# Fitting a helical minibinder to a cupredoxin domain

The starting design is a 92-residue minibinder that rests two of its helices against a cupredoxin domain-containing protein from Mycobacteriaceae. Every structure and every change in binding described here comes from computation, not from laboratory measurement.

Target sequence: MTRLIALGFATLLFVTACSSGNVTTTSSTAAGPAGAATEAGPAGAATEAGPVGAATTPATATTAAGPTITISDFKFGAPLTVKPGASVTVVNSDSAEHTVTADSGSAFNAEVSGKGTTTFTAPTQPGTYAFHCTYHPTMHGQLTVQ

Starting binder sequence: YSFLYRARRRFRRRYGGSPGRDEEEMKEFVAESVREKFEGDEEAEREAEEQLEKSIDELRKVPPGRERRRFRRKLERNFDLYLEQKYPRHFR

Co-folded model of the target and the binder:
Amino acid sequence: MTRLIALGFATLLFVTACSSGNVTTTSSTAAGPAGAATEAGPAGAATEAGPVGAATTPATATTAAGPTITISDFKFGAPLTVKPGASVTVVNSDSAEHTVTADSGSAFNAEVSGKGTTTFTAPTQPGTYAFHCTYHPTMHGQLTVQ
Amino acid sequence: YSFLYRARRRFRRRYGGSPGRDEEEMKEFVAESVREKFEGDEEAEREAEEQLEKSIDELRKVPPGRERRRFRRKLERNFDLYLEQKYPRHFR
Repeated sequence: MTRLIALGFATLLFVTACSSGNVTTTSSTAAGPAGAATEAGPAGAATEAGPVGAATTPATATTAAGPTITISDFKFGAPLTVKPGASVTVVNSDSAEHTVTADSGSAFNAEVSGKGTTTFTAPTQPGTYAFHCTYHPTMHGQLTVQ
Repeated sequence: YSFLYRARRRFRRRYGGSPGRDEEEMKEFVAESVREKFEGDEEAEREAEEQLEKSIDELRKVPPGRERRRFRRKLERNFDLYLEQKYPRHFR
């Protein structure tokens, strides 16, 4: 019965929209290599890449040579360090949807579908940026820009 | 239907005819429902309560209306997906 704890009358609810959706995702540039059209599967395998070994392994990881945040088991991967303004790829191995949302301010907010991939632009100001998922707020990660 | 949706529906069924029932009372009812679901498994109970509390905080950041209703649905579905994967023994 004593659930009515803390009637916190801190009327100062500046709860407003500080981090309500639609924040900064407005200007994600088309990052990522403009590489070959999103062709089905590995492009370029047309060369005599070989007998059989063209297992396309490289193609899968093509070039995302850039920094990548991986999500699996409702966890972000290890902290990542990127250059200012880098295009960061997010690969989601979970069937649940996730976001990569900066903990403070609106430095970035990228949504990724279950089993999907998306990209966002890292901040240009050097620093350490903690982030979380807005659907699973106990998921935390860190992005360092330097 | 998600667990949180069903908890909210039980609240409305039990108290829906009482004018003035407010969001805080529903929140407490849902929190109690979460504690009951995981009773006997302290780790699951603690994790589920923490996830619920933080999800409510995220929901409150979204302005009332169609956006908040859509976001709530996603939160509720993803609450089940998270806990079902971590604590499948409490889900069938």

The binder sits mostly on target loops, especially the one from Thr134 to Thr138. On binder helix 3, Glu50 and Gln51 meet target Thr138, Lys54 lies against target Pro137, and Glu58 reaches target His132 on a strand. On helix 4, Phe71, Lys74, Leu75 and Asn78 gather around target Tyr135. Farther along, Leu81 touches target Ala96, while Tyr82 and Gln85 cover target Phe74.

Each mutant is built from the best design so far, the incumbent, and compared with it. Replacements are always in the binder.

## The helices against the target's Tyr135 loop

After E28N and E58D, how well does this binder bind?

Result: Much less well, by prediction. Binder Glu58 hydrogen-bonds to target His132 and lies against target Thr134 and Pro137, while binder Glu28 has no lasting contact. The mutant cannot be placed reliably on the target. Aspartate keeps the charge but is one carbon shorter, so lost reach is a plausible cause, though E28N may contribute.

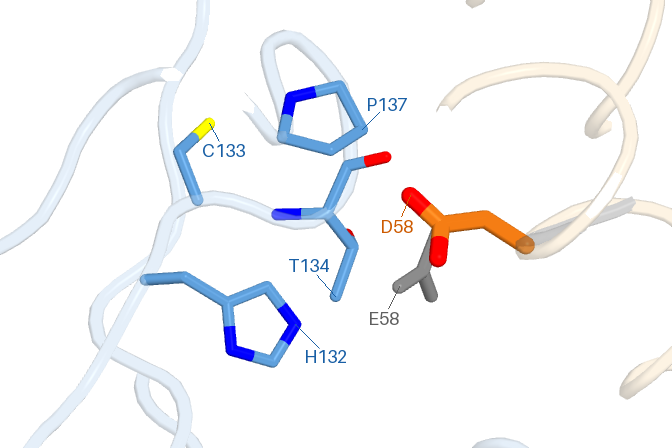
E58D beside target His132, Thr134 and Pro137, with the old side chain gray, the new one orange and target residues blue. Dashes in these pictures mark polar contacts in a single prediction; the text goes by what most predictions agree on, which may be fewer bonds.

What is the verdict on E39R with R89E: tighter, looser or the same?

Result: About the same in the prediction. Both charge reversals fall in binder loops, and neither position holds a target contact before or after. The binder shifts on the target, and the starting design remains the incumbent.

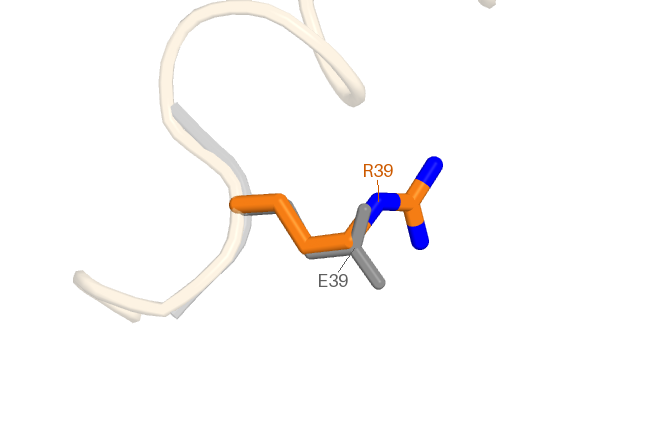
E39R, with no target residue near enough to draw.

Up, down or flat: where does binding go after L75E and L81F?

Result: Predicted to go far down. Binder Leu75 rests on target Tyr135 and binder Leu81 on target Ala96, and the mutant has no dependable pose. Burying a carboxylate against an aromatic ring is probably costly, and phenylalanine may crowd the alanine, but the two effects cannot be separated.

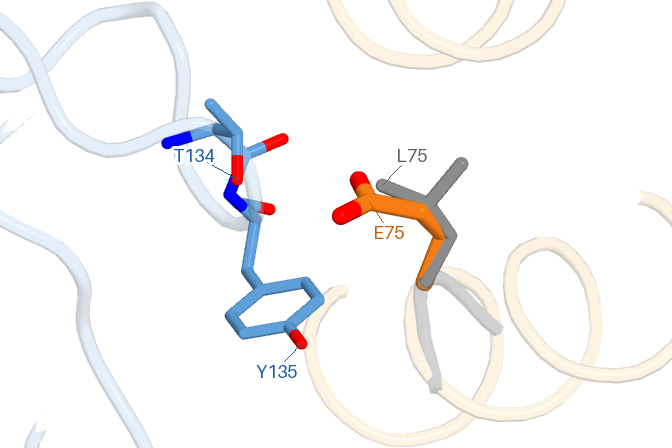
L75E beside target Thr134 and Tyr135.

For the F71I and N78L mutant, in which direction does binding change, if at all?

Result: Downward, as modelled. Binder Phe71 covers target Thr134 and Tyr135. Binder Asn78 sits against target Tyr135 and His136, with a backbone hydrogen bond to the latter. The mutant's placement is uncertain, perhaps because aliphatic side chains supply neither a flat ring nor a polar amide.

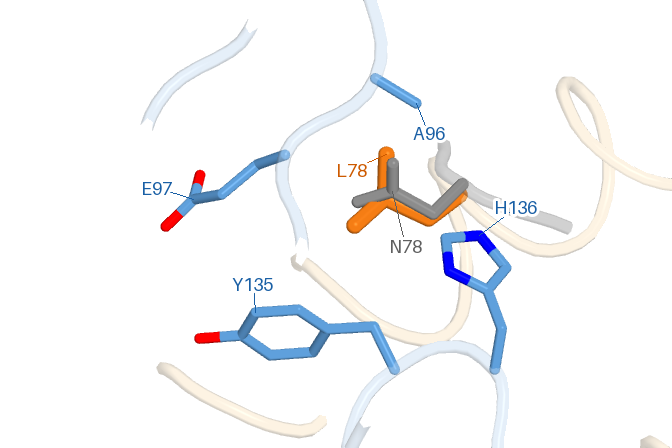
N78L among target Ala96, Glu97, Tyr135 and His136.

How well does the binder hold on after K61R and F71L?

Result: Less well than before, the model predicts, and with no trustworthy pose. Binder Lys61 has no regular partner on the target, so suspicion falls on the loss of the Phe71 ring. Leucine may cover target Thr134 and Tyr135 less fully.

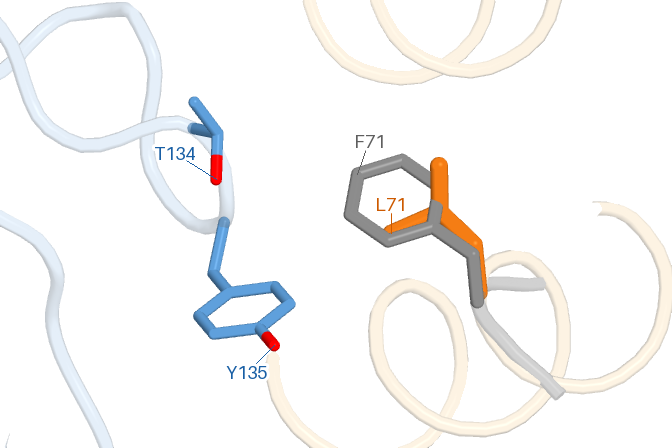
F71L beside target Thr134 and Tyr135.

## Around target Pro137, Phe74 and Ala96

Do K54A and K86M make binding tighter, looser or the same?

Result: Tighter in the prediction, and this mutant becomes the incumbent. Binder Ala54 keeps the contact lysine had with target Pro137. Binder Met86 reaches target Phe74, which Lys86 did not, and a flexible nonpolar chain suits that ring.

As the pose adjusts, binder Asn78 meets target Glu97 and binder Gln85 gains a hydrogen bond to target Asp94, while binder Glu58 loses its bond to target His132. The added nonpolar contact may explain the gain, but neither replacement is tested alone.

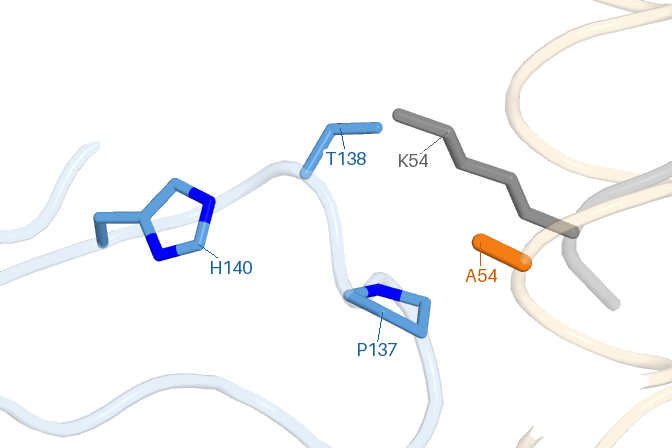
K54A near target Pro137, Thr138 and His140.

Is binding up, down or flat after R35Y and N78V?

Result: Sharply down, as computed. Binder Arg35 has no persistent contact in the incumbent. Binder Asn78 now hydrogen-bonds to the backbone of target Glu97, besides its earlier contacts. Valine's side chain cannot make that bond, and its branching suits helices poorly, which may be why no convincing pose emerges.

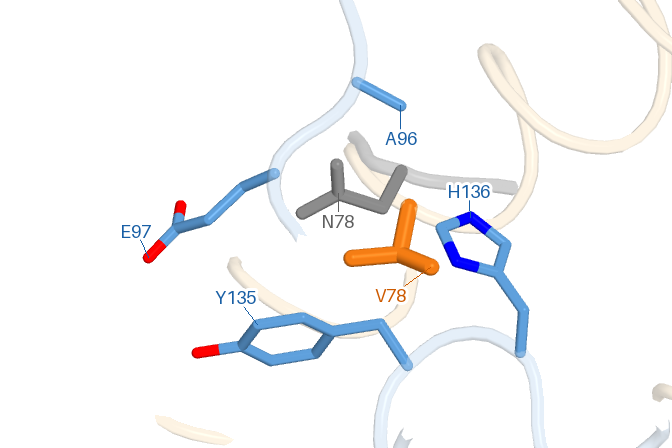
N78V among target Ala96, Glu97, Tyr135 and His136.

Which way, if any, does binding move with E50K and L81A?

Result: Downward, with predicted binding deteriorating. Binder Lys50 touches target Thr138, where the incumbent's Glu50 has no steady hold, but Ala81 only grazes target Ala96 and Phe74. In the shifted pose, binder Gln51 gains a bond to the backbone of target Tyr135, while binder Lys74 and Asn78 stop packing against target Glu97. Leucine's bulk may help seat helix 4.

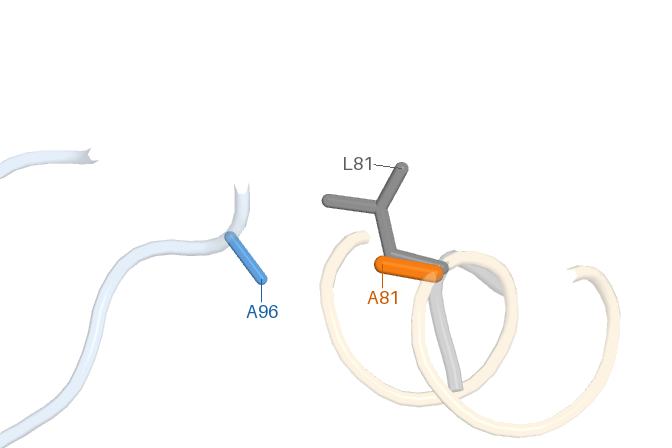
L81A beside target Ala96.

## The binder's loops and helices 2 and 3

After G17R and R21G, how well does the binder bind?

Result: Better than before, by prediction, so both replacements are carried forward. These loop positions have no lasting target contact in either design. The pose moves, but the contacts do not explain the gain.

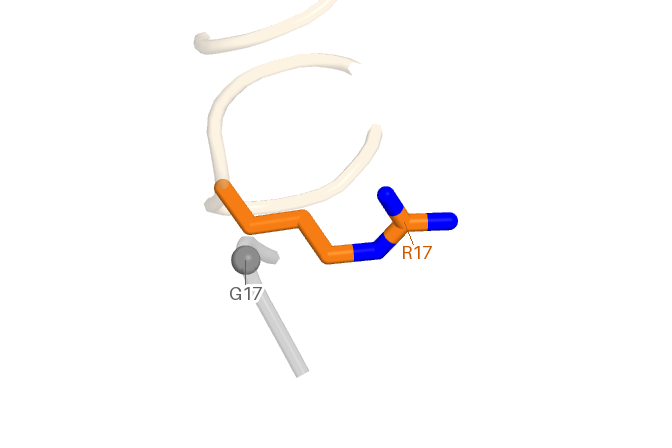
G17R, with no target residue within drawing range.

Tighter, looser or the same: what do K61R and Y87F do to binding?

Result: Predicted tighter, making this the incumbent. Neither binder position 61 on helix 3 nor loop position 87 engages the target steadily, before or after. The pose shifts without an evident reason for the gain. K61R also accompanied F71L, so its acceptance here adds to the suspicion that F71L caused that loss.

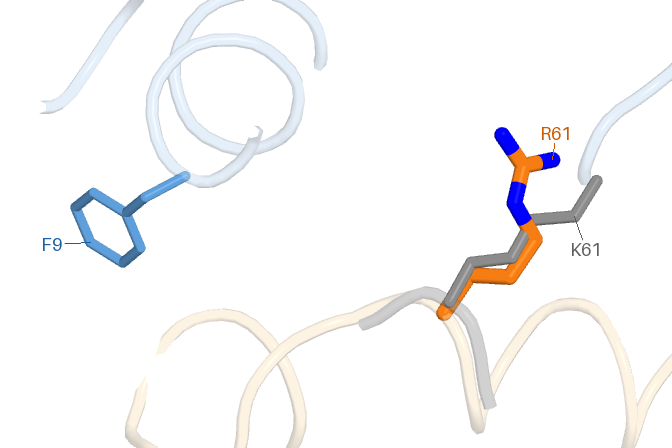
K61R with target Phe9.

Do P19G and Q51K send binding up, send it down or leave it flat?

Result: Far down in the model, with no reliable placement. Binder Pro19 lies in a loop without a stable target contact, whereas binder Gln51 rests against target His136 and Thr138 and hydrogen-bonds to the threonine. An amide both donates and accepts hydrogen bonds, while lysine only donates and adds a charge. That mismatch is a likely cause, though a more flexible loop could also matter.

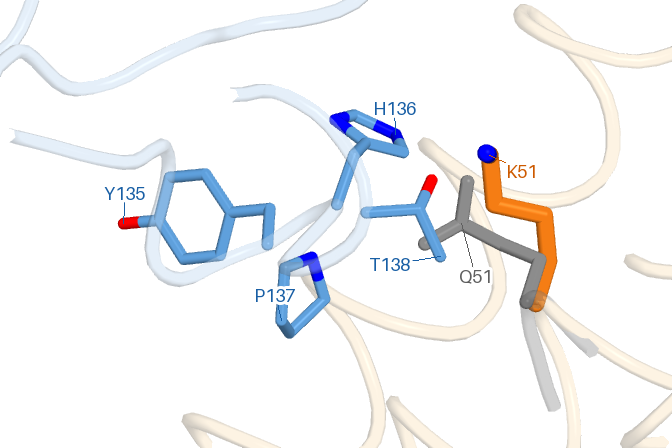
Q51K near target Tyr135, His136, Pro137 and Thr138.

For the F38L and R61K mutant, what is the direction of any change in binding?

Result: Upward, as predicted binding improves and the mutant takes over as incumbent. Binder position 61 returns to lysine, and neither it nor position 38 on helix 2 has a steady target contact. The binder resettles, adding hydrogen bonds from its Gln51 to the backbone of target Thr138 and from its Ser55 to the backbone of target Tyr135. The benefit may therefore be indirect, through the seating of helix 3.

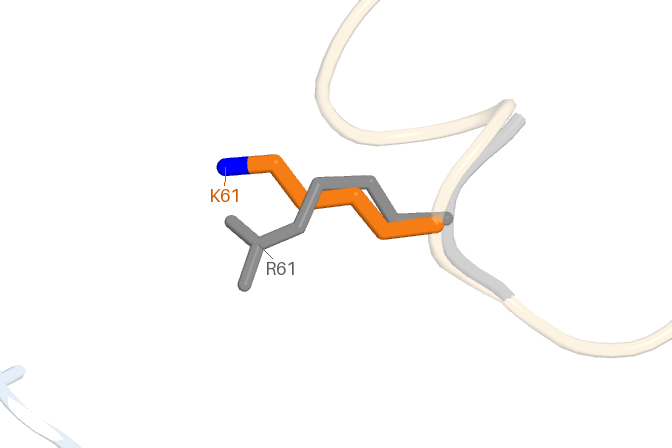
R61K, with no target residue close enough to show.

## The contact face of helices 3 and 4

How well does the binder bind once it carries E58M and L81H?

Result: Much less well, according to the prediction. In the incumbent, binder Glu58 again hydrogen-bonds to target His132. Methionine keeps the packing against target Thr134 and Pro137 but lacks that bond. Binder His81 touches target Ser95 as well as Ala96, placing a polar ring where leucine sat. Either change could be responsible, and filling the space is apparently not enough.

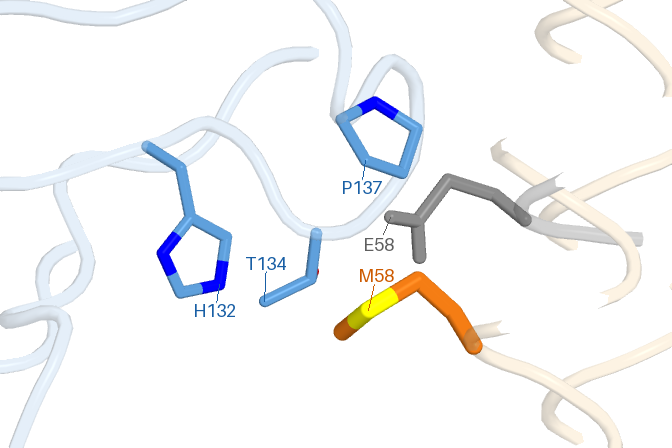
E58M beside target His132, Thr134 and Pro137.

What is the verdict on E50R with A54K: tighter, looser or the same?

Result: Much the same, as modelled, and neither is kept. Binder Arg50 lies against target Thr138, which Glu50 only brushed, and binder Lys54 adds target Thr138 to the Pro137 contact. The pose shifts, but the extra contact brings no clear benefit. Lysine's harmless return hints that alanine is not essential at 54.

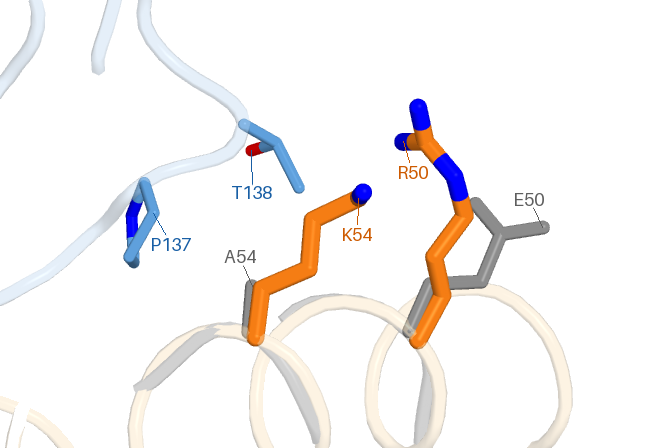
A54K and E50R beside target Pro137 and Thr138.

Up, down or flat: how does binding respond to Q51Y and F71L?

Result: Steeply down, by prediction. Binder Tyr51 hydrogen-bonds to target His136 but gives up glutamine's bonds to the side chain and backbone of target Thr138. Binder Leu71 scarcely reaches target Tyr135. Hydrogen bonds from binder Ser55, Glu58 and Asn78 to target Tyr135, His132 and His136, respectively, also disappear, suggesting that the disturbance spreads along both helices.

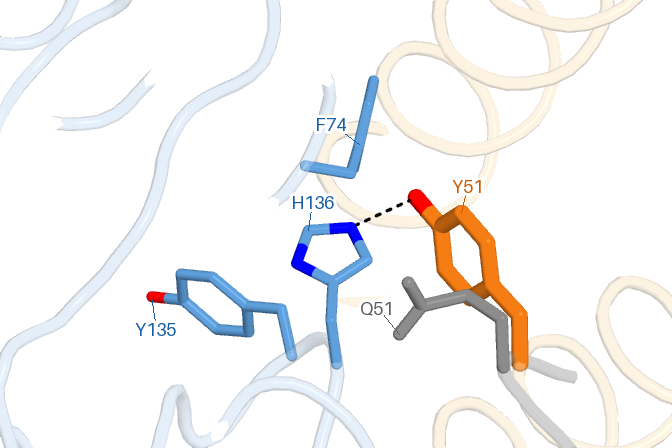
Q51Y near target Phe74, Tyr135 and His136.

In which direction, if any, do A54R and N78H move binding?

Result: Downward, by a large predicted margin. Binder Arg54 touches target Pro137 and Thr138, as the tolerated lysine did. Binder His78 keeps most of asparagine's contacts but loses the bond to the backbone of target Glu97, making it the likelier cause. Binder Lys74 gains a hydrogen bond to target Tyr135, but binder Ser55 loses its own, and binder Glu58 and Phe71 come away from target Thr134.

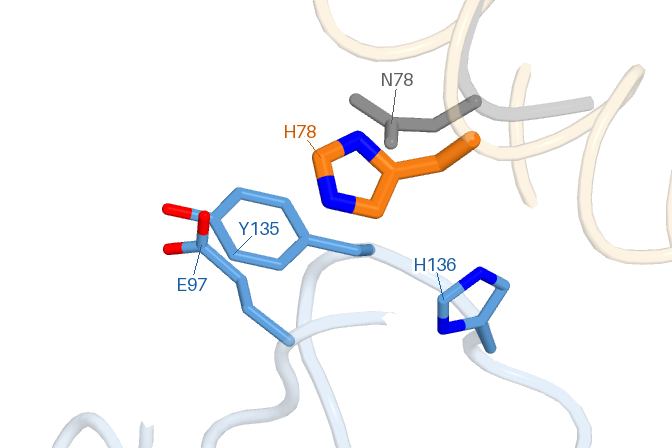
N78H beside target Glu97, Tyr135 and His136.

After Q51E and S55K, how well does this binder bind?

Result: Far less well than before, as computed. Binder Glu51 bonds to target His136 and abandons target Thr138, just as tyrosine did. Binder Lys55 preserves serine's bond to the backbone of target Tyr135, but is much larger. In the shifted pose, binder Glu58 loses target His132 and Thr134, and binder Asn78 no longer packs against target Glu97. Glutamate's lack of a hydrogen-bond donor may be to blame, as may lysine's bulk.

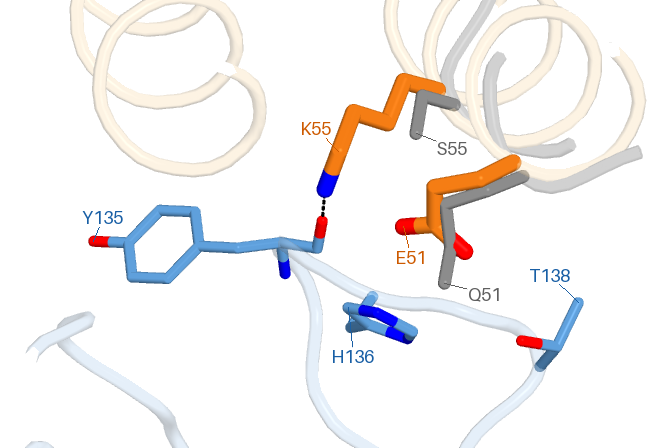
Q51E and S55K near target Tyr135, His136 and Thr138.

Is binding tighter, looser or the same with K74E and F79Y?

Result: About the same in the prediction, so the incumbent stays. Binder Lys74 forms salt bridges with target Glu97 and Glu111. Glu74 instead sits near the like charge of target Glu97, but still lies against target Tyr135 and adds a hydrogen bond to it. Binder position 79 only skims target His136 with either ring. The salt bridges may be worth little, or the new bond may offset their loss.

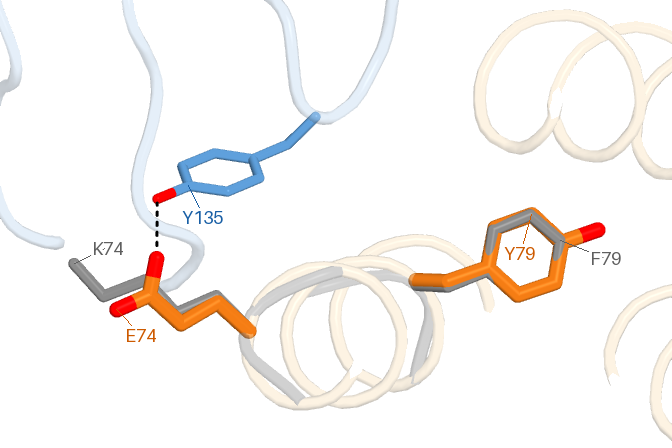
K74E and F79Y with target Tyr135.

## The interface as a whole

The best design is the incumbent that emerged from F38L and R61K. It differs from the start by G17R, R21G, F38L, K54A, K86M and Y87F. It is predicted to bind far better than the starting design, and its interface is modelled with confidence.

Final binder sequence: YSFLYRARRRFRRRYGRSPGGDEEEMKEFVAESVREKLEGDEEAEREAEEQLEASIDELRKVPPGRERRRFRRKLERNFDLYLEQMFPRHFR

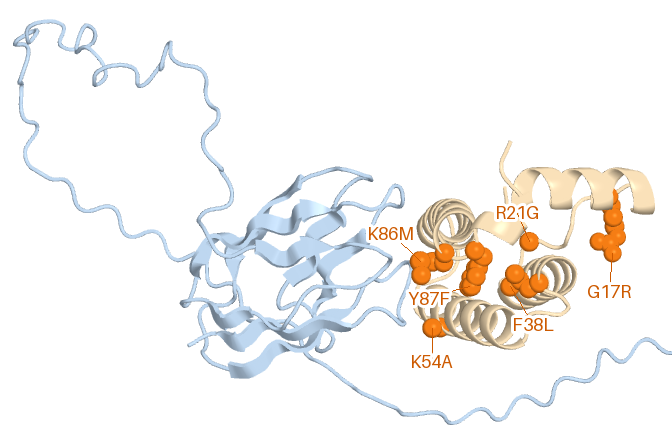
The final complex, with the target pale blue, the binder pale orange and side chains that differ from the start as orange spheres.

The predictions favor a binder that surrounds the target's Thr134 to Thr138 loop with nonpolar cover and well-placed polar groups. The preferred polar residues are glutamine at binder position 51 for target Thr138, glutamate at 58 for target His132, and asparagine at 78 for target Glu97 and His136. A small serine at 55 adds a bond to the backbone of target Tyr135.

For cover, they favor binder Phe71 and Leu75 against target Tyr135, and a medium-sized nonpolar Leu81 against target Ala96. Binder Tyr82, Gln85 and Met86 enclose target Phe74, with the glutamine also bonding to target Asp73 and Asp94, although positions 82 and 85 are never varied. Binder positions 50, 54 and 74 appear more forgiving, and changes away from the interface can help.

Because the replacements come in pairs, individual preferences remain inferences. With that limit, the predictions argue against replacing the amides at 51 and 78, shortening or neutralizing the acid at 58, removing the ring at 71, putting a charge at 75, or trading leucine at 81 for a tiny side chain or a ring.